Designing an antibody Fv against a Pseudomonas DUF3850 protein

A lysine on a short loop between two strands, with an arginine right beside it, was the landmark of this site on the target, a DUF3850 domain-containing protein from Pseudomonas. The binder was an antibody Fv. All the structures and binding effects described here were computed, and none was measured.

The target sequence, which may be one domain of the protein: MRKFKLKFKYDADDMNPKTLETDRSIKVGDAVELEDGFWYGVMEIRILKRDIQLILSKSSQDAEEAKLVMMQLLSD

The starting Fv: VH: QVQLQQSGAELMKPGASVKISCKSTGYTYELVILEWIKQRPGHGLEWIGEIELYSGETNYNEKFKGKATFTADTSSNTAYMQLSSLTFEDSAVYYCARFVYSRKRPSQFYWGQGTSVTVSS VL: DIVMTQSPSSLSASLGGRVTITCKASQDIDSVLGWYQHRPGKGPRLLIHYADLLQPGIPSRFSGGGSGRDYSFNISNLEPEDIATYYCLQMDNPDTFGGGTKLEIK

This is the structural model for those sequences.
């Protein structure tokens, strides 16, 4: 079980989930479902001294949509 | 590869102060944290604290508050640790270590060569 | 402060062998833990961070694991250059080192 700190690049809101705990191996380009019921593409993983941060793309209804939205935003 | 250069050995008298430098070279990073670690003979390693080079934010081990003071010079990419009111217990090797983050480069932890401080009367 | 209890304090092993070193934290540290190698006359180097993330340039015969309060570090296929003192360091602020494990190779 690994704890990730969540950073919402596009949908920042005080009510967003702050962390994700999972046994899943997460890579840049993956989509993750959060406790808010939305899916987010993982744009960047920041391995810092005291936390590992997931930089998340825009919220989406499913994993496939989240990946597509993220790819569009990265091409900008 | 990232290089850290620490200042040279110091021979000091009790009650004096000493300032140790740690210069970071290499690529420009988005985040640079310089760490300070103490090693006395016969004792393990002790974390003194850290400074974020660009913001100047510091984080001290409570045991070293009042003993150690961190500063940074962003123009020279150099961090400093001042040790005040030296005693024989401050005789140690002091390491700086660097953590860096950049979007374009892997995070790295790298240690300097160490600076020996000897406090004797 | 979080106390790190590192075991054993010393050990001796044969070339090509395998050793295990453990650290137990006084509270959950969320795997914010590194393993360091300190050879005499050299600066320490970070081998593993976040309990199991092997650092760039470190041989895969070094490995780590664990979670919560209980962490382990392994060296397989021991080589003469592995003679060193090994430390765990928890970084869940303030950082604290384990007591160290002196490794000898017989």

Numbering runs sequentially along each chain and follows no antibody scheme. In the starting model, target Lys49 and Arg50 met a cluster of carboxylates made up of heavy-chain Glu35, heavy-chain Glu50 and light-chain Asp95. CDR-H3 lay along the target from Glu44 to Lys49, while CDR-L2 covered the loop and reached target Arg2. Each mutant was made from the best design so far, the working design, and compared with it.

Light-chain Y50V replaced a CDR-L2 tyrosine that lay against target Ile47, Leu48, Arg50, Asp51 and Ile52 and hydrogen-bonded to the loop backbone from Leu48 to Asp51. Predicted binding was flat against the working design. The valine touched only target Ile52, light-chain His49 gained a hydrogen bond to the backbone of target Leu48, and heavy-chain Arg103 lost its salt bridge to target Glu44. The new bond may have offered some compensation, but the contacts did not explain why so much could be lost so cheaply. The tyrosine stayed.

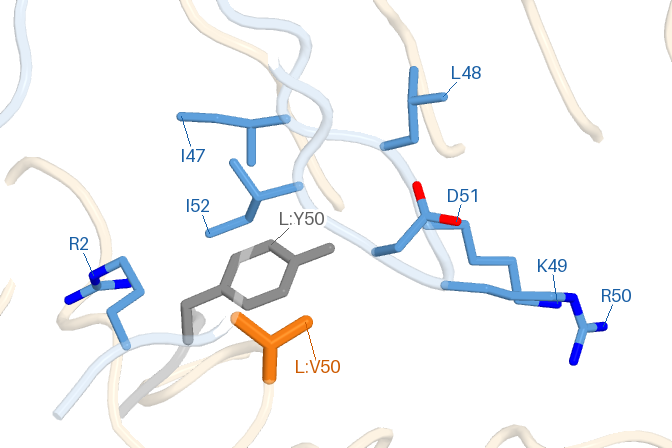
Light-chain Y50V beside target Arg2 and Ile47 to Ile52, with the old side chain in gray, the new one in orange and target residues in blue. Here and below, any dashes link polar atoms that lie close in one sampled model; the text goes by what most predictions agree on, which may be fewer bonds.

Light-chain Y50I put a slightly larger aliphatic residue in place of the same loop-covering tyrosine. It kept predicted affinity at about the baseline and was not retained. The isoleucine rested against target Arg50, and light-chain His49 again found the backbone of target Leu48. A branched hydrophobic side chain, perhaps helped by that bond, seemed able to stand in for the ring.

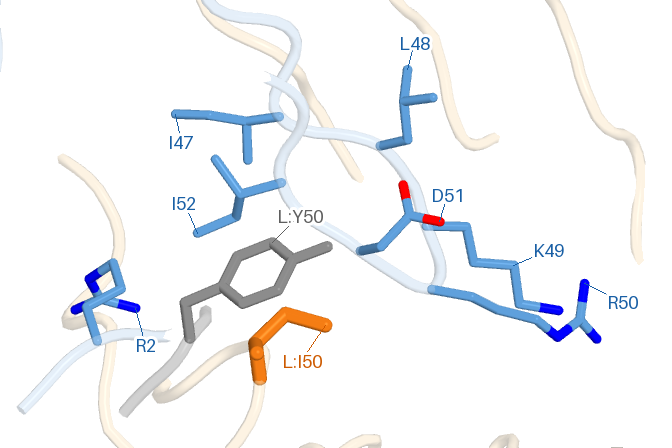
Light-chain Y50I with target Arg2 and Ile47 to Ile52.

Heavy-chain N59E changed a CDR-H2 asparagine that only grazed target Arg50. The prediction was no real change in binding, and the asparagine stayed. The glutamate made no lasting contact with the target, so its charge was probably too far from the basic loop to matter.

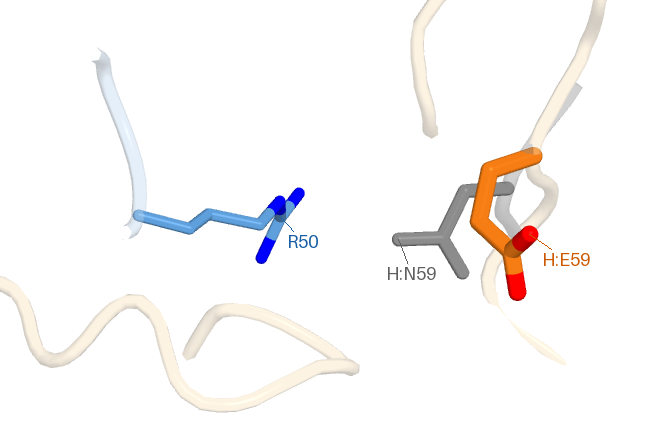
Heavy-chain N59E with target Arg50.

Light-chain D95G removed the CDR-L3 carboxylate that formed salt bridges with target Lys49 and Arg50. Computed binding went down, and the mutant was dropped. It could not be placed reliably on the target, so there were no new contacts to read. The likely cost was the lost charge pairing, though glycine may also have loosened CDR-L3.

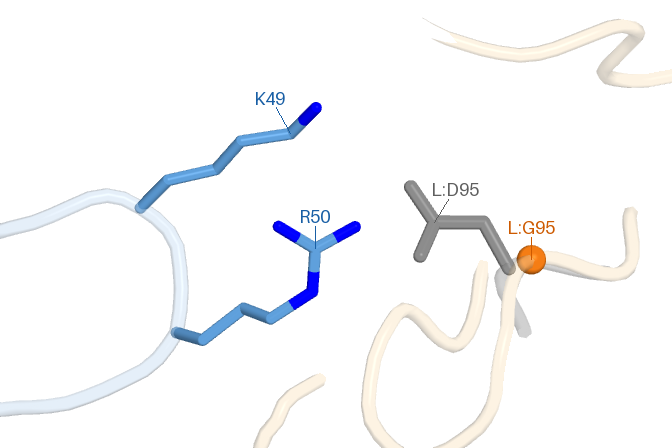
Light-chain D95G with target Lys49 and Arg50.

Heavy-chain L31E put a charge where a CDR-H1 leucine had brushed target Leu48. Expected affinity stayed near that of the working design, which kept its leucine. The glutamate brushed the same residue, while light-chain Val32 lost its packing against target Arg50 and light-chain Tyr50 its packing against target Leu48. The position appeared peripheral enough to accept either chemistry.

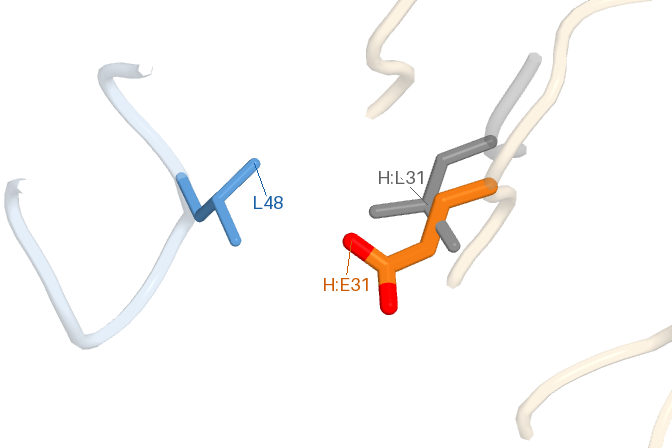
Heavy-chain L31E with target Leu48.

Light-chain S31Q+D92Y changed a serine in CDR-L1 and an aspartate in CDR-L3, neither of which had a stable contact with the target. The result was a better predicted binder, and it became the working design. The glutamine lightly touched target Met1 and Arg2, and the tyrosine just reached target Arg50. Longer side chains may have extended the edge of the interface, but these contacts were slight, and neither mutation was tried alone, so the credit could not be divided.

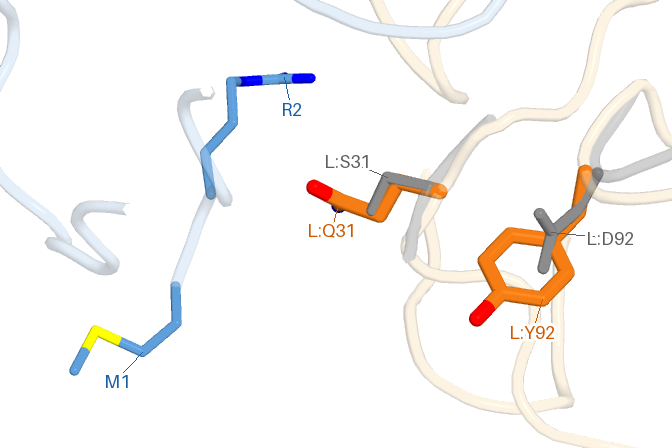
Light-chain S31Q+D92Y with target Met1 and Arg2.

Heavy-chain F99D replaced a CDR-H3 phenylalanine that sat against target Leu48 and Lys49. Modelled binding fell relative to the working design, so the phenylalanine stayed. The aspartate scarcely reached target Lys49, and heavy-chain Arg103 stopped packing against target Glu44. Light-chain Gln31 did gain a hydrogen bond to target Arg2, and heavy-chain Glu30 was no longer near the like charge of target Glu44. An acid near a lysine can look attractive, but the ring had probably been burying the leucine and the lysine's hydrocarbon stem, which a short carboxylate cannot do.

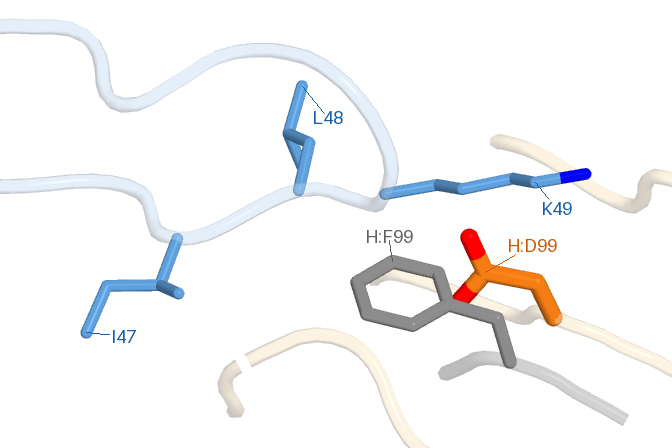
Heavy-chain F99D with target Ile47, Leu48 and Lys49.

Light-chain D30W exchanged a CDR-L1 aspartate, salt-bridged to target Lys3, for tryptophan. It raised predicted affinity and was carried forward. The indole lay across target Met1, Lys3 and Glu21, and neighbouring light-chain Gln31 now packed against target Arg2 and hydrogen-bonded to it. Heavy-chain Glu30 lost its unfavorable approach to target Glu44, while packing was lost between heavy-chain Arg103 and that glutamate, and between light-chain Tyr50 and target Leu48. A broad ring on these strands was plausibly worth more than a salt bridge at the rim, where water tends to screen charges.

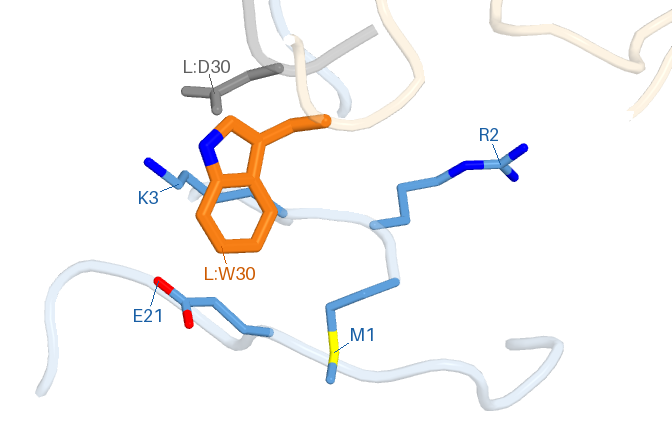
Light-chain D30W with target Met1, Arg2, Lys3 and Glu21.

Light-chain D95Y put an aromatic ring in place of the aspartate that paired with target Lys49 and Arg50. This gave a far worse predicted binder, which was discarded. As with glycine, no trustworthy bound arrangement emerged. Both results pointed to a need for the carboxylate. The tyrosine's bulk may have added crowding, although the two mutants were made from different working designs.

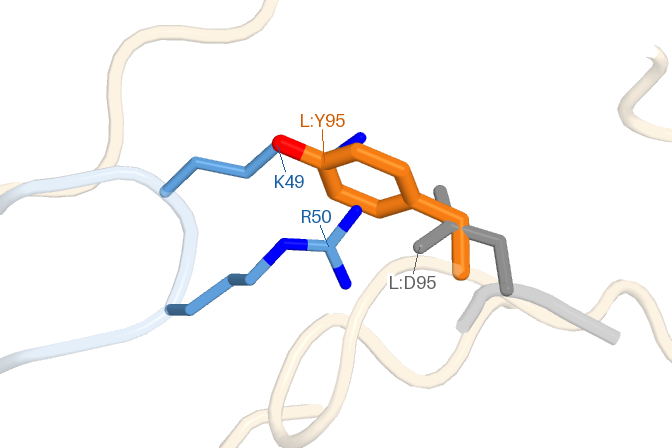
Light-chain D95Y, laid onto the earlier design's pose, with target Lys49 and Arg50.

Light-chain L53M altered a CDR-L2 leucine that rested on target Ile47. Predicted binding went up, and the mutation joined the working design. The methionine rested on the same isoleucine, light-chain Tyr50 regained its packing against target Leu48, and light-chain Gln31 lost its hydrogen bond to target Arg2. A more flexible side chain may have let CDR-L2 settle better on this hydrophobic patch, though the contacts alone gave no clear explanation.

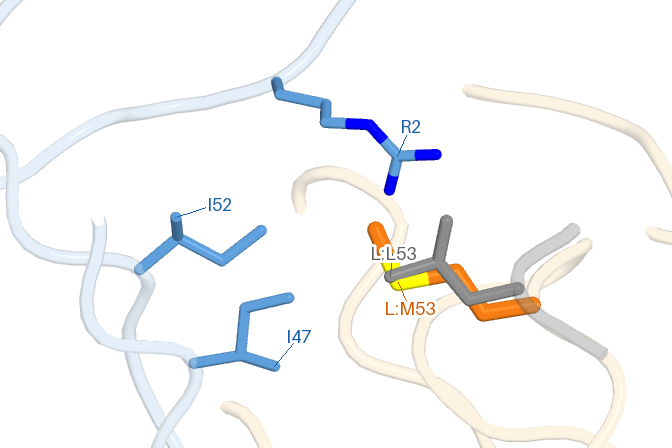
Light-chain L53M with target Arg2, Ile47 and Ile52.

Heavy-chain L31Y enlarged the CDR-H1 leucine that skimmed target Leu48. Computed affinity remained about at baseline, and the mutation was left out. The tyrosine made fuller contact with that residue, and heavy-chain Arg103 no longer sat close to the like charge of target Arg46. With leucine, glutamate and tyrosine all faring alike, this position probably contributed little.

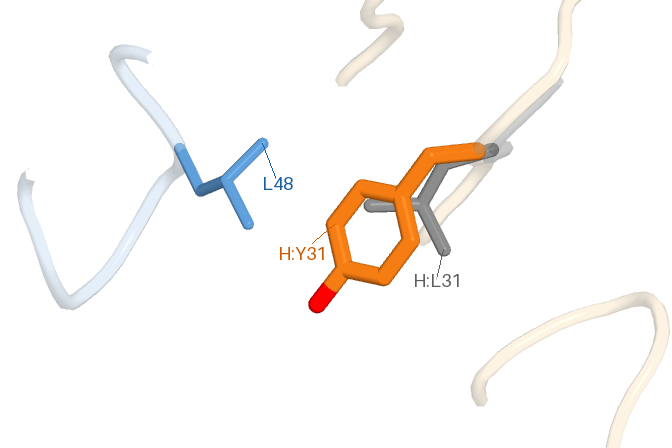
Heavy-chain L31Y with target Leu48.

Heavy-chain L53P + light-chain N93G changed a CDR-H2 leucine and a CDR-L3 asparagine. Neither held a persistent contact in the working design, although the asparagine had touched target Arg50 at the start. There was essentially no change in predicted binding, and the pair was not kept. The proline stayed clear of the target, while the glycine backbone hydrogen-bonded to target Arg50. Heavy-chain Leu31 closed onto target Leu48 and heavy-chain Arg103 left the vicinity of target Arg46, but light-chain His49 lost its packing against target Lys49. These small shifts may have cancelled.

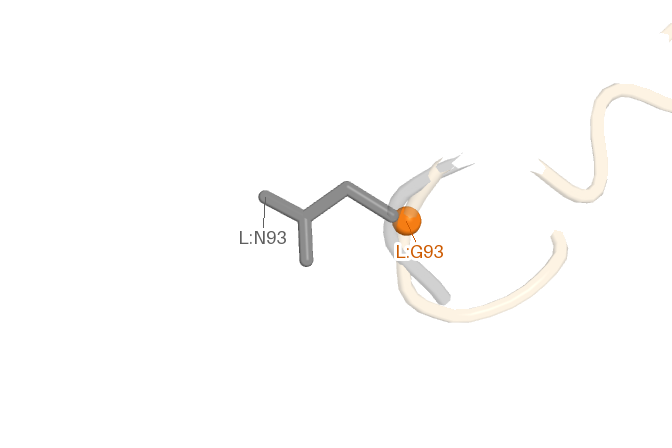
Light-chain N93G in the double mutant, with no target residue close enough to be drawn.

Light-chain N93G alone removed the same unengaged asparagine side chain. Modelled binding was flat, and the working design stood. The backbone hydrogen bond to target Arg50 reappeared, and light-chain His49 again stopped packing against target Lys49. That tied this apparently even trade to the glycine and suggested that the heavy-chain proline had been close to neutral too.

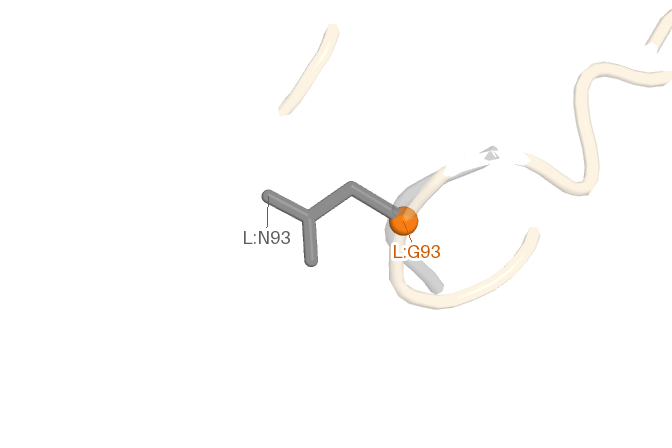
Light-chain N93G alone, with no target residue close enough to be drawn.

Light-chain Y50N put a small amide in place of the tyrosine, which at this stage contacted target Ile47, Leu48, Asp51 and Ile52, hydrogen-bonded to the loop backbone, and bonded through its own backbone to target Arg2. It lowered predicted affinity sharply and was rejected. Of those contacts, the asparagine kept only the ones to target Arg2 and Ile52. New hydrogen bonds from heavy-chain Tyr101 to target Arg46 and from light-chain His49 to the target Leu48 backbone did not compensate, nor did light-chain Met53 reaching target Ile52. Valine and isoleucine had also given up the tyrosine's bonds to the loop, so the likelier problem was a polar group on a hydrophobic surface. They had been tried in an earlier working design, however, which made the comparison imperfect.

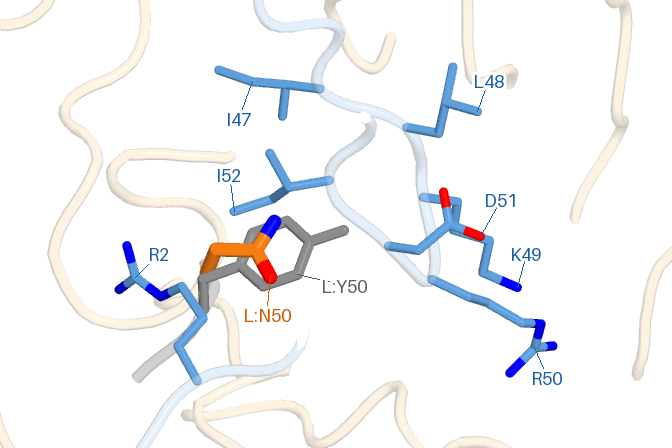
Light-chain Y50N with target Arg2 and Ile47 to Ile52.

Heavy-chain E57K reversed the charge of a CDR-H2 glutamate that had no regular partner on the target. The computed result was no appreciable change in binding, and the glutamate stayed. The lysine found no partner either, and presumably lay too far from the basic loop to be repelled.

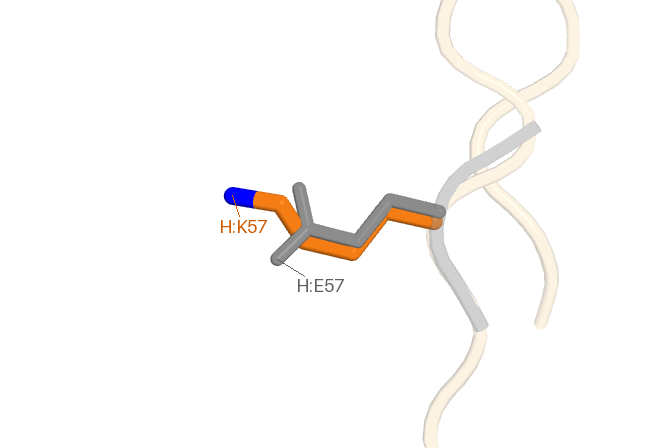
Heavy-chain E57K, with no target residue close enough to be drawn.

Heavy-chain E50R reversed the charge of a CDR-H2 glutamate that formed salt bridges with target Lys49 and Arg50. Predicted binding dropped far below that of the working design, and the mutant was set aside. The model gave no dependable placement on the target. Most likely the arginine both removed the charge pairing and brought a bulky positive group up against the basic loop.

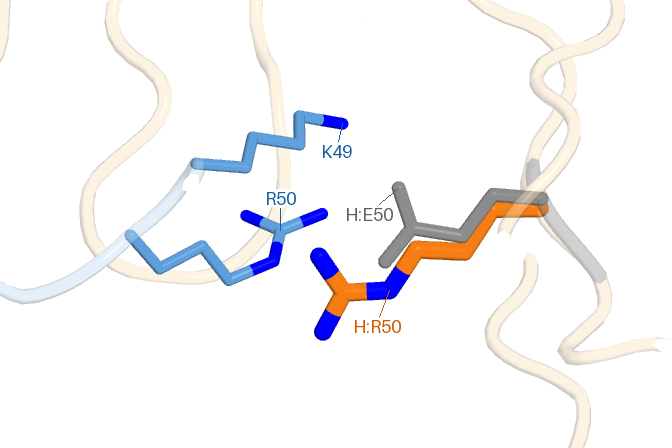
Heavy-chain E50R, laid onto the earlier design's pose, with target Lys49 and Arg50.

The best design overall carried light-chain D30W+S31Q+L53M+D92Y with an unchanged heavy chain. It was predicted to bind far better than the starting Fv, and its interface was modelled with moderate confidence.

Its sequence: VH: QVQLQQSGAELMKPGASVKISCKSTGYTYELVILEWIKQRPGHGLEWIGEIELYSGETNYNEKFKGKATFTADTSSNTAYMQLSSLTFEDSAVYYCARFVYSRKRPSQFYWGQGTSVTVSS VL: DIVMTQSPSSLSASLGGRVTITCKASQDIWQVLGWYQHRPGKGPRLLIHYADMLQPGIPSRFSGGGSGRDYSFNISNLEPEDIATYYCLQMYNPDTFGGGTKLEIK

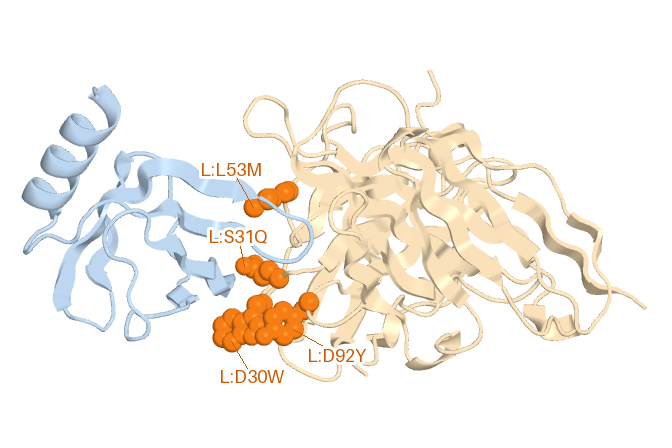
The whole final complex, with the target in pale blue, the binder in pale orange and the side chains that differ from the start as orange spheres.

Above all, the predictions favored an acidic pocket for target Lys49 and Arg50. Heavy-chain Glu50 and light-chain Asp95 paired with both, and every replacement tried at either position was costly. Heavy-chain Glu35 also paired with the lysine but was never varied. Beside the pocket, they favored hydrophobic cover for target Ile47, Leu48 and Ile52: phenylalanine at heavy-chain 99, methionine over leucine at light-chain 53, and tyrosine at light-chain 50, where valine and isoleucine did about as well in the starting design. Heavy-chain Tyr101, Arg103 and Ser107 lined the target strand from Glu44 to Ile47, though their importance went untested.

Along the target's N-terminal strand, the predictions favored a large aromatic residue at light-chain 30. They also favored light-chain Gln31 and Tyr92 as a pair, which in the final model packed against target Arg2 and hydrogen-bonded to target Lys3, respectively. The changes to avoid were removing or reversing the pocket's charges and putting short polar residues at heavy-chain 99 or light-chain 50. The mutations tried at heavy-chain 31, 53, 57 and 59 and light-chain 93 left predicted binding about where it was, even when they added a contact.